Researcher: The starting design is an antibody Fv against the ribonuclease VapC from Alphaproteobacteria.

Target: MADRLLLDTCAMIWLSQGEPVADAAMAAIDAVEAAGEPISLSVMSAWELGLLVATGRIASTKPPLRWFQDFVAAADVTVEAVTADILIASSCLPAPVHGDPMDRILIATAREHDLTIVTRDRAILAYGEAGHVRTLAC

Starting design: VH: QVQLVQSGAEVKKPGASVKVSCKASGYIGAFDDIHWVRQAPGQGLEWMGYIRFLSGKTKYNEKFKGKATMTSDTSASTAYMELSSLRSDDTAVYYCARNNLAGGLALLYWGQGTTVTVSS VL: DIVMTQSPSTLSASVGDRVTITCKASQSISDWLAWYQQKPGKAPKLLISDASTLSSGVPSRFSGSGSGTEFTLTISSLQPDDFATYFCQQYYSKPYTFGQGTKLEIK

Folding the sequences together gives this model.
Amino acid sequence: MADRLLLDTCAMIWLSQGEPVADAAMAAIDAVEAAGEPISLSVMSAWELGLLVATGRIASTKPPLRWFQDFVAAADVTVEAVTADILIASSCLPAPVHGDPMDRILIATAREHDLTIVTRDRAILAYGEAGHVRTLAC
Amino acid sequence: QVQLVQSGAEVKKPGASVKVSCKASGYIGAFDDIHWVRQAPGQGLEWMGYIRFLSGKTKYNEKFKGKATMTSDTSASTAYMELSSLRSDDTAVYYCARNNLAGGLALLYWGQGTTVTVSS
Amino acid sequence: DIVMTQSPSTLSASVGDRVTITCKASQSISDWLAWYQQKPGKAPKLLISDASTLSSGVPSRFSGSGSGTEFTLTISSLQPDDFATYFCQQYYSKPYTFGQGTKLEIK
């Protein structure tokens, strides 16, 4: 049974642009797809994508909302809501305390839905090594 | 620059099968799909389905389930569509097509088409 | 399946004319609609995506409009190169479906 995956925002961007990611991440994505399981994305990734485009950190030929919607449709992903339960859980994560609010929300989302976070974020990967969430470097 | 180059025209007898190839150039990502579109002589366009190139996941238009089989060979950068139990009404031009996901879902890149003729 | 219905099926016009082609969807597709041009013996060519976005390299005399169930392709001043068949296509839900086509002929 393949692990269910949650993409962070950077993973979504790289995959939507056809950029190479690590072989292990590609293999995990292919396994989930072959098993007929959906891949998850937090709705917070729409906010992060919009901010990255607005501040010029990434270029886009289309509006960020359309970019997000195109990826969701093409990849047939599940968009996970940020609920009050997830927000409160993000404030109460096991120590050591992870500082970045967006990372905490992503971690809490993964914990709530029993997902493995696909990411290059070193802080999230370190938190995964501590055993508090499953992670997969991409 | 993205190109899709298809195999050449085929003439087949009823009951035979045919396998059309579509070679893609350029990088192929995890969510890149190759779509197949058919056009019978003098007719419009029909979407047959797609294959997700790297995973092999397929989505078929129900009309073509059992008739068409889509596969991919990642090492050759080539997608295939096989038509089985050919009948005269399978005579058509078959296109492969691909979107640019960063640019949207519309089919931006098209192969040149492969004419399949089924005659006795 | 979402049925896409184009009108007219055939349109006769002269160079310099303004022409419009309509496409109706059997249910709302928001703005998830493309227009393609096809010349005899050639693959379709993308003209318009997302109902109104002009594809790169397409002349500005082409424009698209509409949302929901009704969409229009307009050619503001026909050129000889524009005599072709035009197709709309929805990508709102699978199976993706095309309109039956509109053949634009020289008058």
């Amino acid at each position: 049974m393949a692990d269910r995956l949650l993409l962070d925002t950077c993973a979504m961007i790289w995959l939507s642009q056809g950029e190479p990611v690590a072989d292990a991440a590609m293999a995990a994505i292919d396994a989930v797809e072959a098993a007929g399981e959906p891949i998850s994305l937090s709705v917070m990734s729409a906010w992060e994508l919009g901010l990255l485009v607005a501040t010029g950190r990434i270029a886009s030929t289309k509006p960020p909302l359309r970019w997000f919607q195109d990826f969701v449709a093409a990849a047939d992903v599940t968009v996970e809501a940020v609920t009050a339960d997830i927000l409160i859980a993000s404030s109460c994560l096991p120590a050591p305390v992870h500082g970045d609010p967006m990372d905490r929300i992503l971690i809490a989302t993964a914990r709530e839905h029993d997902l493995t976070i696909v990411t290059r974020d070193r802080a999230i990967l370190a938190y995964g090594e501590a055993g508090h969430v499953r992670t997969l470097a991409c | 620059q993205v190109q899709l180059v298809q195999s050449g025209a085929e003439v087949k007898k009823p009951g035979a099968s045919v396998k059309v190839s579509c070679k893609a150039s350029g990088y192929i990502g995890a969510f890149d799909d190759i779509h197949w579109v058919r056009q019978a002589p003098g007719q419009g366009l029909e979407w047959m389905g797609y294959i997700r190139f790297l995973s092999g996941k397929t989505k078929y238009n129900e009309k073509f389930k059992g008739k068409a089989t889509m596969t991919s060979d990642t090492s050759a950068s080539t997608a295939y569509m096989e038509l089985s139990s050919l009948r005269s009404d399978d005579t058509a031009v078959y296109y492969c097509a691909r979107n640019n996901l960063a640019g949207g879902l519309a089919l931006l890149y098209w192969g040149q088409g492969t004419t399949v003729t089924v005659s006795s | 399946d979402i049925v896409m219905t184009q009108s007219p099926s055939t349109l006769s016009a002269s160079v310099g004319d303004r022409v419009t082609i309509t496409c109706k969807a059997s249910q709302s597709i928001s703005d998830w609609l493309a227009w393609y041009q096809q010349k005899p013996g050639k693959a379709p060519k993308l003209l318009i995506s997302d109902a109104s976005t002009l594809s790169s390299g397409v002349p500005s005399r082409f424009s698209g409009s509409g949302s929901g169930t009704e969409f229009t392709l307009t050619i503001s001043s026909l050129q000889p190169d524009d005599f072709a068949t035009y197709f709309c296509q929805q990508y709102y839900s699978k199976p993706y479906t095309f309109g039956q086509g509109t053949k634009l002929e020289i008058k």

Numbering is sequential along each chain. How does the design sit?

Modeller: All structures and outcomes here are computed predictions, not measurements. VH F31 lies in a hydrophobic pocket formed by target L15, I29, I39, F71 and A75, while VH L101 rests against target S16, F71 and A74. Salt bridges flank them: VH R52 and K57 pair with target E33, and VL D31 and D50 with target R66. This is our initial working design.

Researcher: What does VH K57N/G104Y do?

Modeller: It is predicted to be strongly deleterious. VH K57 in CDR-H2 pairs with target E33, and VH G104 in CDR-H3 skims target K62 and D70, but the variant has no reliable placement. Lost charge or added bulk could be responsible.

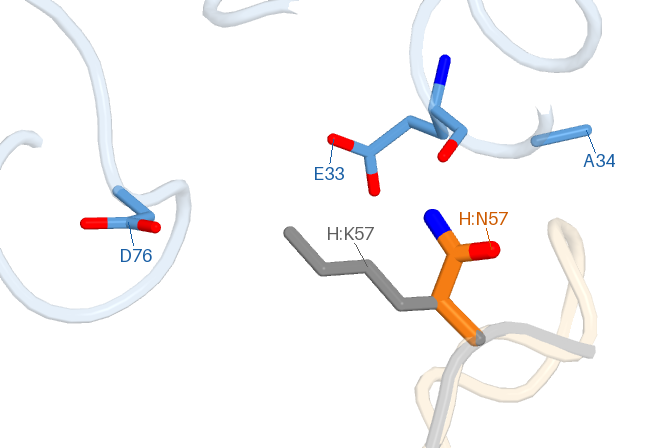
VH K57N overlaid on the earlier pose near target E33, A34 and D76, with the old side chain gray, the new one orange and target residues blue. In every panel, a dashed line is a polar contact in that particular model; the text counts only contacts that most of the models share.

Researcher: And VH F31N, in CDR-H1?

Modeller: This single replacement is predicted to be strongly deleterious. Phenylalanine fills the hydrophobic pocket, whereas with asparagine no dependable binding geometry emerges. A small polar amide is probably costly to bury among those nonpolar side chains.

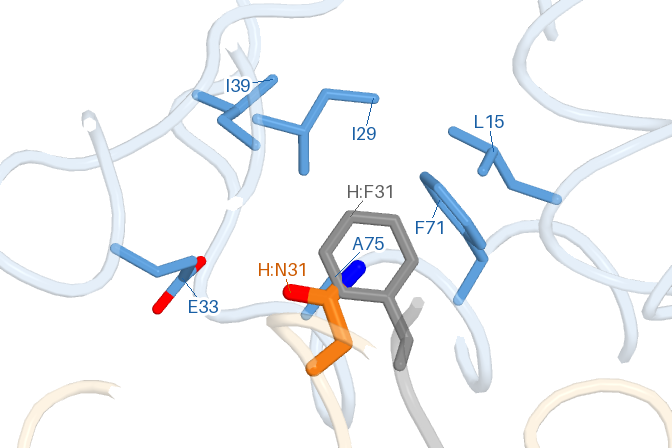
VH F31N with target L15, I29, I39, F71 and A75.

Researcher: How does VH L101Y fare in CDR-H3?

Modeller: The predicted effect is again strongly deleterious. Leucine fits against target S16, F71 and A74, with its backbone hydrogen-bonded to target K62. The variant's position is uncertain, but tyrosine may be too large or polar for that space.

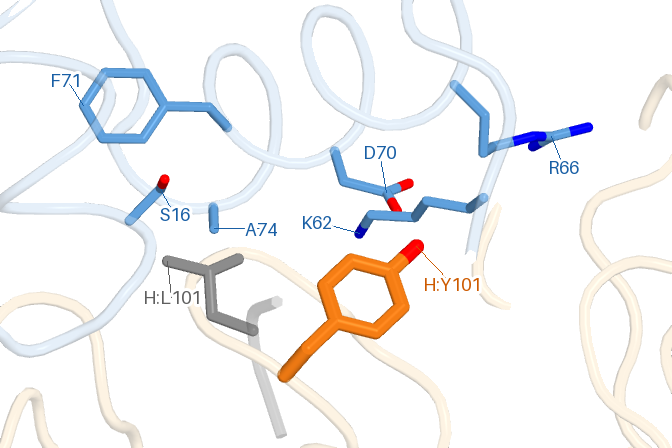
VH L101Y overlaid on the earlier pose near target S16, K62, F71 and A74.

Researcher: What about VH R52F/VL W32N?

Modeller: Together they are predicted to be strongly deleterious, and the complex cannot be modelled with confidence. Phenylalanine cannot reproduce the bonds from VH R52 to target E33 and the target A74 backbone. Asparagine lacks the broad ring that VL W32 lays on target Q69 and A73. Either loss could matter.

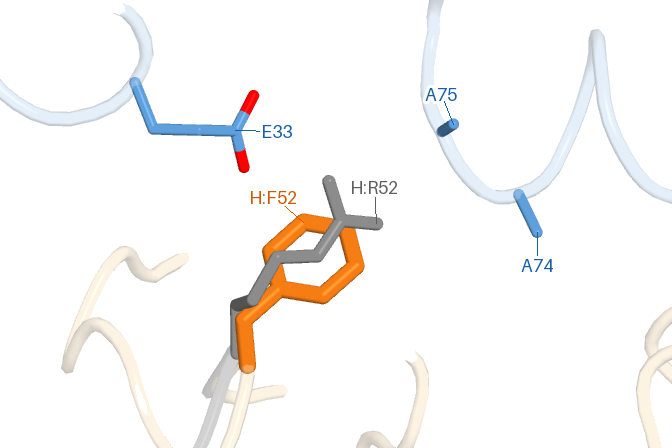
VH R52F overlaid on the earlier pose near target E33, A74 and A75.

Researcher: What follows from VH A30L/VL D31R?

Modeller: A strongly deleterious effect is predicted, with no trustworthy pose. VH A30 contacts target M26, where leucine adds bulk. VL D31 in CDR-L1 pairs with target R66, so arginine could turn attraction into repulsion, though this trial does not isolate that effect.

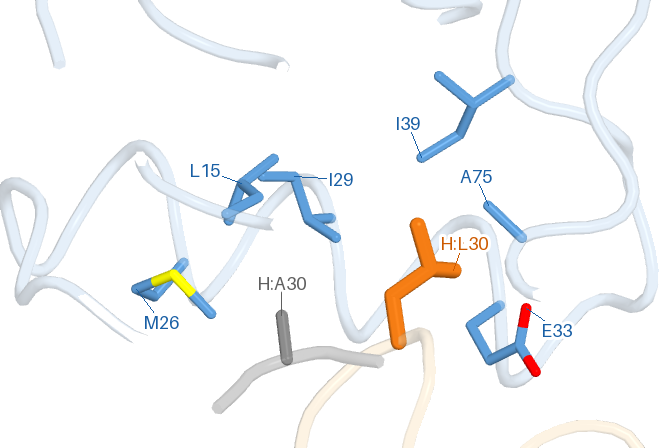
VH A30L with target L15, M26 and I29.

Researcher: How does VH K57R/VL W32L compare?

Modeller: It is predicted to be deleterious. VH R57 keeps the salt bridge to target E33 and lies against target E33 and G36. However, VL L32 only grazes target R66, giving up tryptophan's packing, and VH L105 loses target D70. Thinner coverage of that helix may explain the result. The start remains the working design.

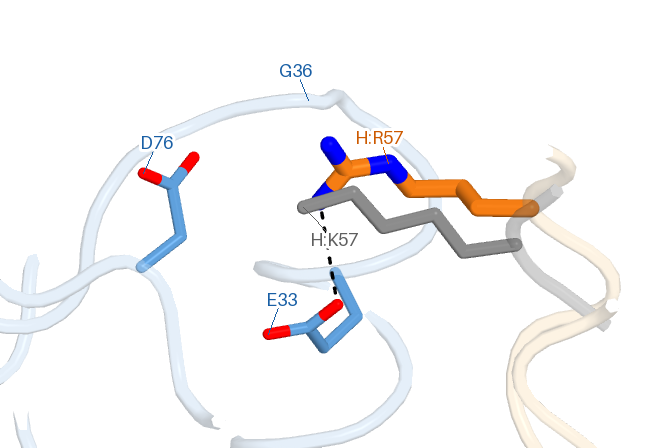
VH K57R with target E33, G36 and D76.

Researcher: What does VH L54R/L105F do?

Modeller: This pair is predicted to be strongly beneficial and is carried forward. In CDR-H2, VH L54 hardly reaches target M26 and D30, whereas arginine packs against both and forms a salt bridge with the aspartate. In CDR-H3, VH F105 extends leucine's contact with target D70 to A73 and A74, although VL W32 loses target A73. Both charge pairing and broader packing could contribute.

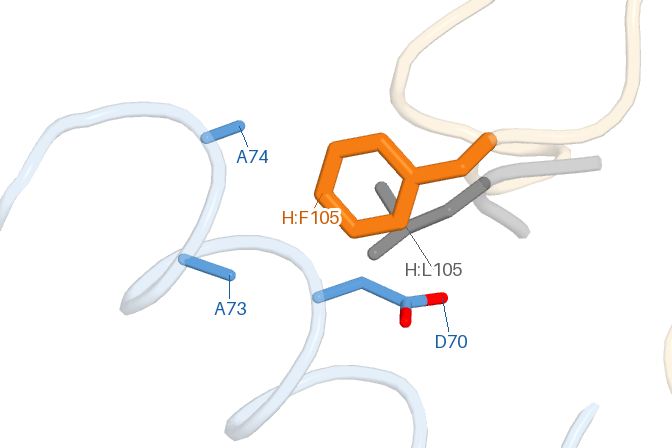
VH L105F with target D70, A73 and A74.

Researcher: From there, what about VH R54Y/L101H?

Modeller: That is predicted to be strongly deleterious. VH Y54 merely brushes target D30, without the salt bridge. VH H101 leaves leucine's site on target S16, D70, F71 and A74 for target Q17 and G18, and the loop's backbone hydrogen bonds rearrange. Histidine may be too polar for that site, but both replacements remove interactions.

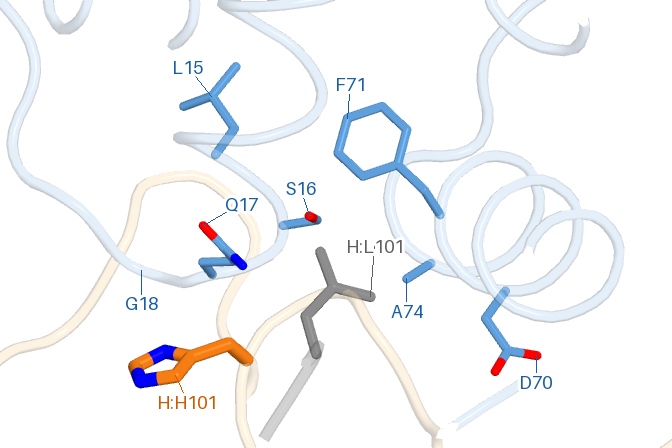
VH L101H with target S16, Q17, G18, F71 and A74.

Researcher: And VH R52L/L101I?

Modeller: Here too the prediction is strongly deleterious. VH I101 keeps leucine's contacts and adds a backbone hydrogen bond to target S16. VH L52 loses arginine's bonds to target E33 and A74, although VH K57 regains a bridge to that glutamate. Some packing elsewhere also disappears. The arginine loss looks the likelier cause, but isoleucine is not tested alone.

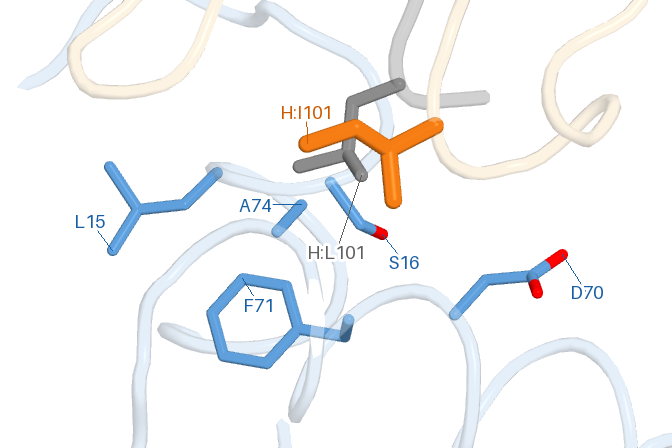
VH L101I with target S16, D70, F71 and A74.

Researcher: How does VH Y27L/F31Q turn out?

Modeller: It is predicted to be strongly deleterious, leaving the binding geometry unresolved. In the working design, VH Y27 covers the target loop at G18, E19 and P20, and VH F31 occupies the pocket. Glutamine plausibly shares asparagine's polarity problem, though losing the tyrosine may add to the cost.

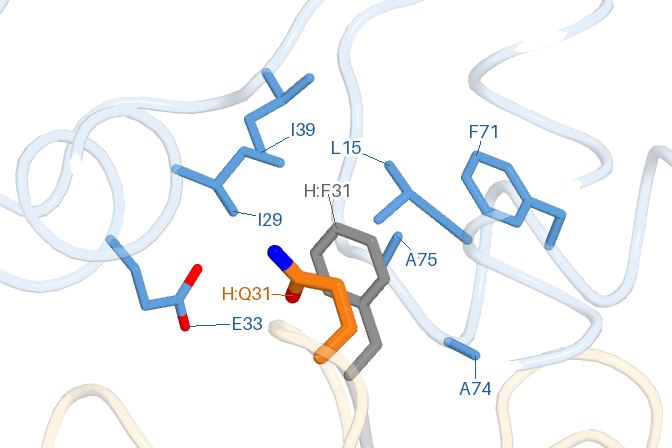
VH F31Q with target L15, I29, I39, F71 and A75.

Researcher: What is the effect of VH A30I/R54Y?

Modeller: The pair is predicted to be deleterious. VH I30 adds target I29 to alanine's contact with target M26, but VH Y54 again forfeits the bridge to target D30, and VH F31 loses target E33. The extra packing apparently does not compensate.

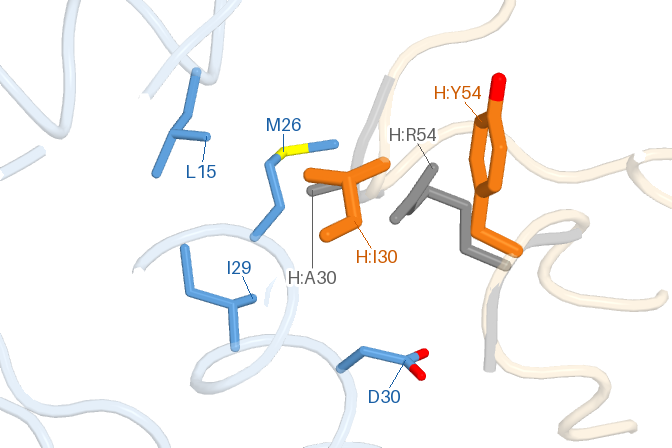
VH A30I/R54Y with target L15, M26, I29 and D30.

Researcher: And VH G103R/F105L, in CDR-H3?

Modeller: These are predicted to be beneficial, and both enter the working design. VH R103, like glycine, only skims target K62. The restored VH L105 keeps target D70 and A74 but releases A73. Elsewhere, VH K57 bridges to target E33 and VL W32 gains target Q69, while VH Y27 loses target E19 and P20. These mixed shifts do not clearly explain the gain.

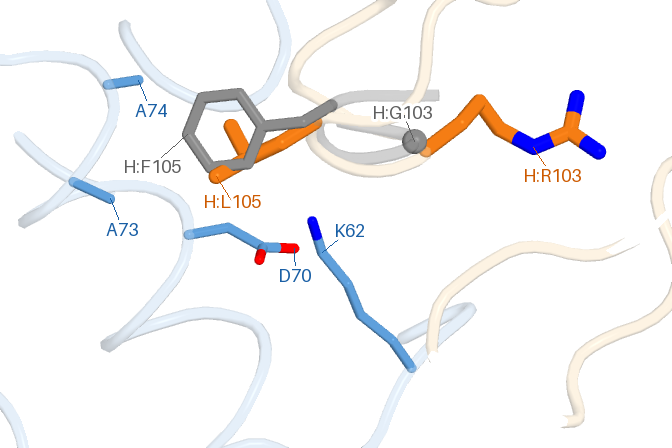
VH G103R/F105L with target K62, D70, A73 and A74.

Researcher: What does VH R52W do in CDR-H2?

Modeller: On its own it is predicted to be deleterious. Tryptophan lies against target E33, A75 and D76, but loses arginine's salt bridge and hydrogen bond, and VH L105 slips off target A74. Together with the phenylalanine and leucine variants, this suggests that packing cannot substitute for those polar interactions.

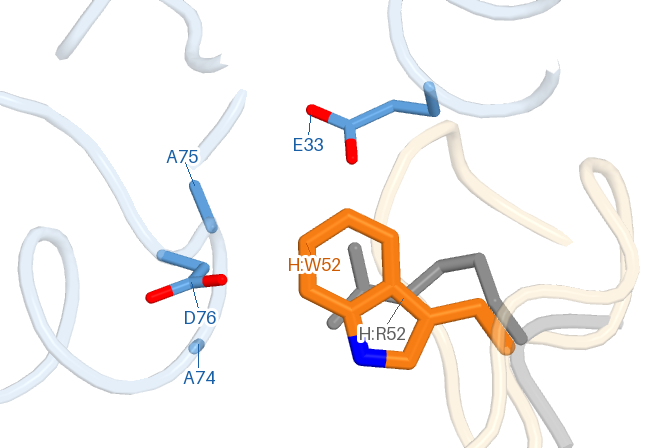
VH R52W with target E33, A74, A75 and D76.

Researcher: How about VH N99K, in CDR-H3?

Modeller: A beneficial effect is predicted, so it joins the working design. Asparagine has no consistent target contact, and lysine only just reaches target A74. VH R52 gains packing against target E33, while VH L105 loses target A74. Added positive charge may suit this acidic region, but direct contacts offer little explanation.

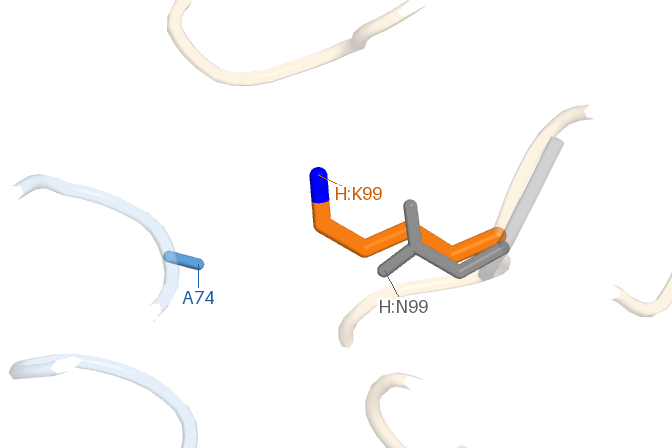
VH N99K with target A74.

Researcher: What comes of VH A102P/L108Q?

Modeller: It is predicted to be neutral and is not kept. VH P102 trades alanine's backbone hydrogen bond with target S16 for one with target K62, plus packing against target Q17. VH position 108 makes no lasting target contact with either side chain. The exchanges may roughly cancel.

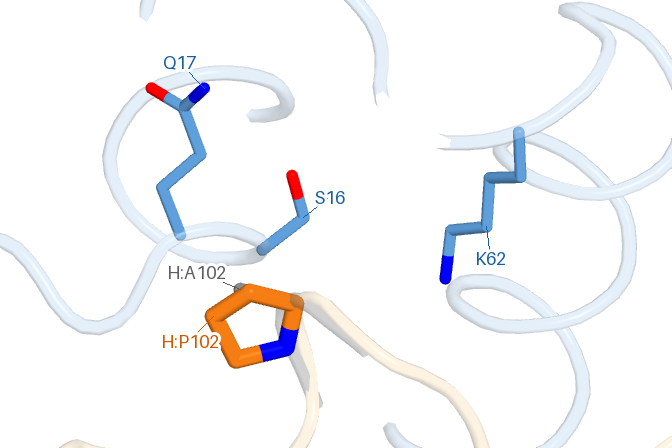
VH A102P with target S16, Q17 and K62.

Researcher: And VH F31L?

Modeller: Leucine is predicted to be neutral, so the working design keeps phenylalanine. The smaller side chain retains target F71 and A75 while losing target L15, I29, E33 and I39. Set against the amide variants, this suggests that hydrophobicity matters more here than an aromatic ring or complete filling.

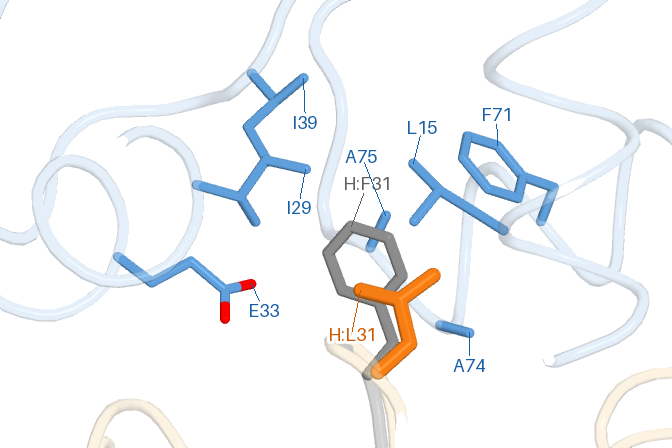
VH F31L with target L15, I29, I39, F71 and A75.

Researcher: Which design is best overall?

Modeller: It is VH L54R/N99K/G103R with VL unchanged, a combination predicted to be strongly beneficial relative to the start, with a confidently modelled interface.

Final design: VH: QVQLVQSGAEVKKPGASVKVSCKASGYIGAFDDIHWVRQAPGQGLEWMGYIRFRSGKTKYNEKFKGKATMTSDTSASTAYMELSSLRSDDTAVYYCARKNLARGLALLYWGQGTTVTVSS VL: DIVMTQSPSTLSASVGDRVTITCKASQSISDWLAWYQQKPGKAPKLLISDASTLSSGVPSRFSGSGSGTEFTLTISSLQPDDFATYFCQQYYSKPYTFGQGTKLEIK

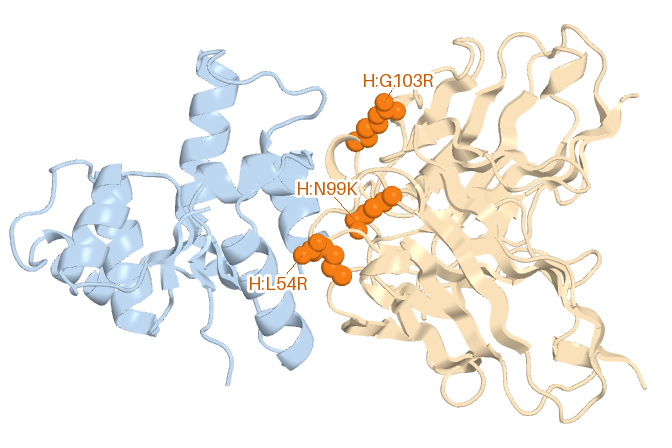
The whole final complex, with the target pale blue, the binder pale orange and the VH L54R/N99K/G103R side chains as orange spheres.

Researcher: What does this target want from a binder?

Modeller: The predictions favor a hydrophobic centre bordered by complementary charges. VH position 31 suits phenylalanine or leucine against target F71 and A75. VH position 101 suits leucine beside target S16 and A74. Around them, VH R52 and K57 engage target E33, and VH R54 pairs with target D30. VL D31 and D50 meet target R66, with VL W32 packing alongside. VH K99 and R103 belong to the favored design despite little direct contact.

The clearest things to avoid are a polar amide at VH 31, tyrosine at VH 101 and a hydrophobic replacement for VH R52. The predictions also favor keeping the charges at VH 54, VH 57 and VL 31 and the ring at VL 32, though that evidence comes only from paired replacements.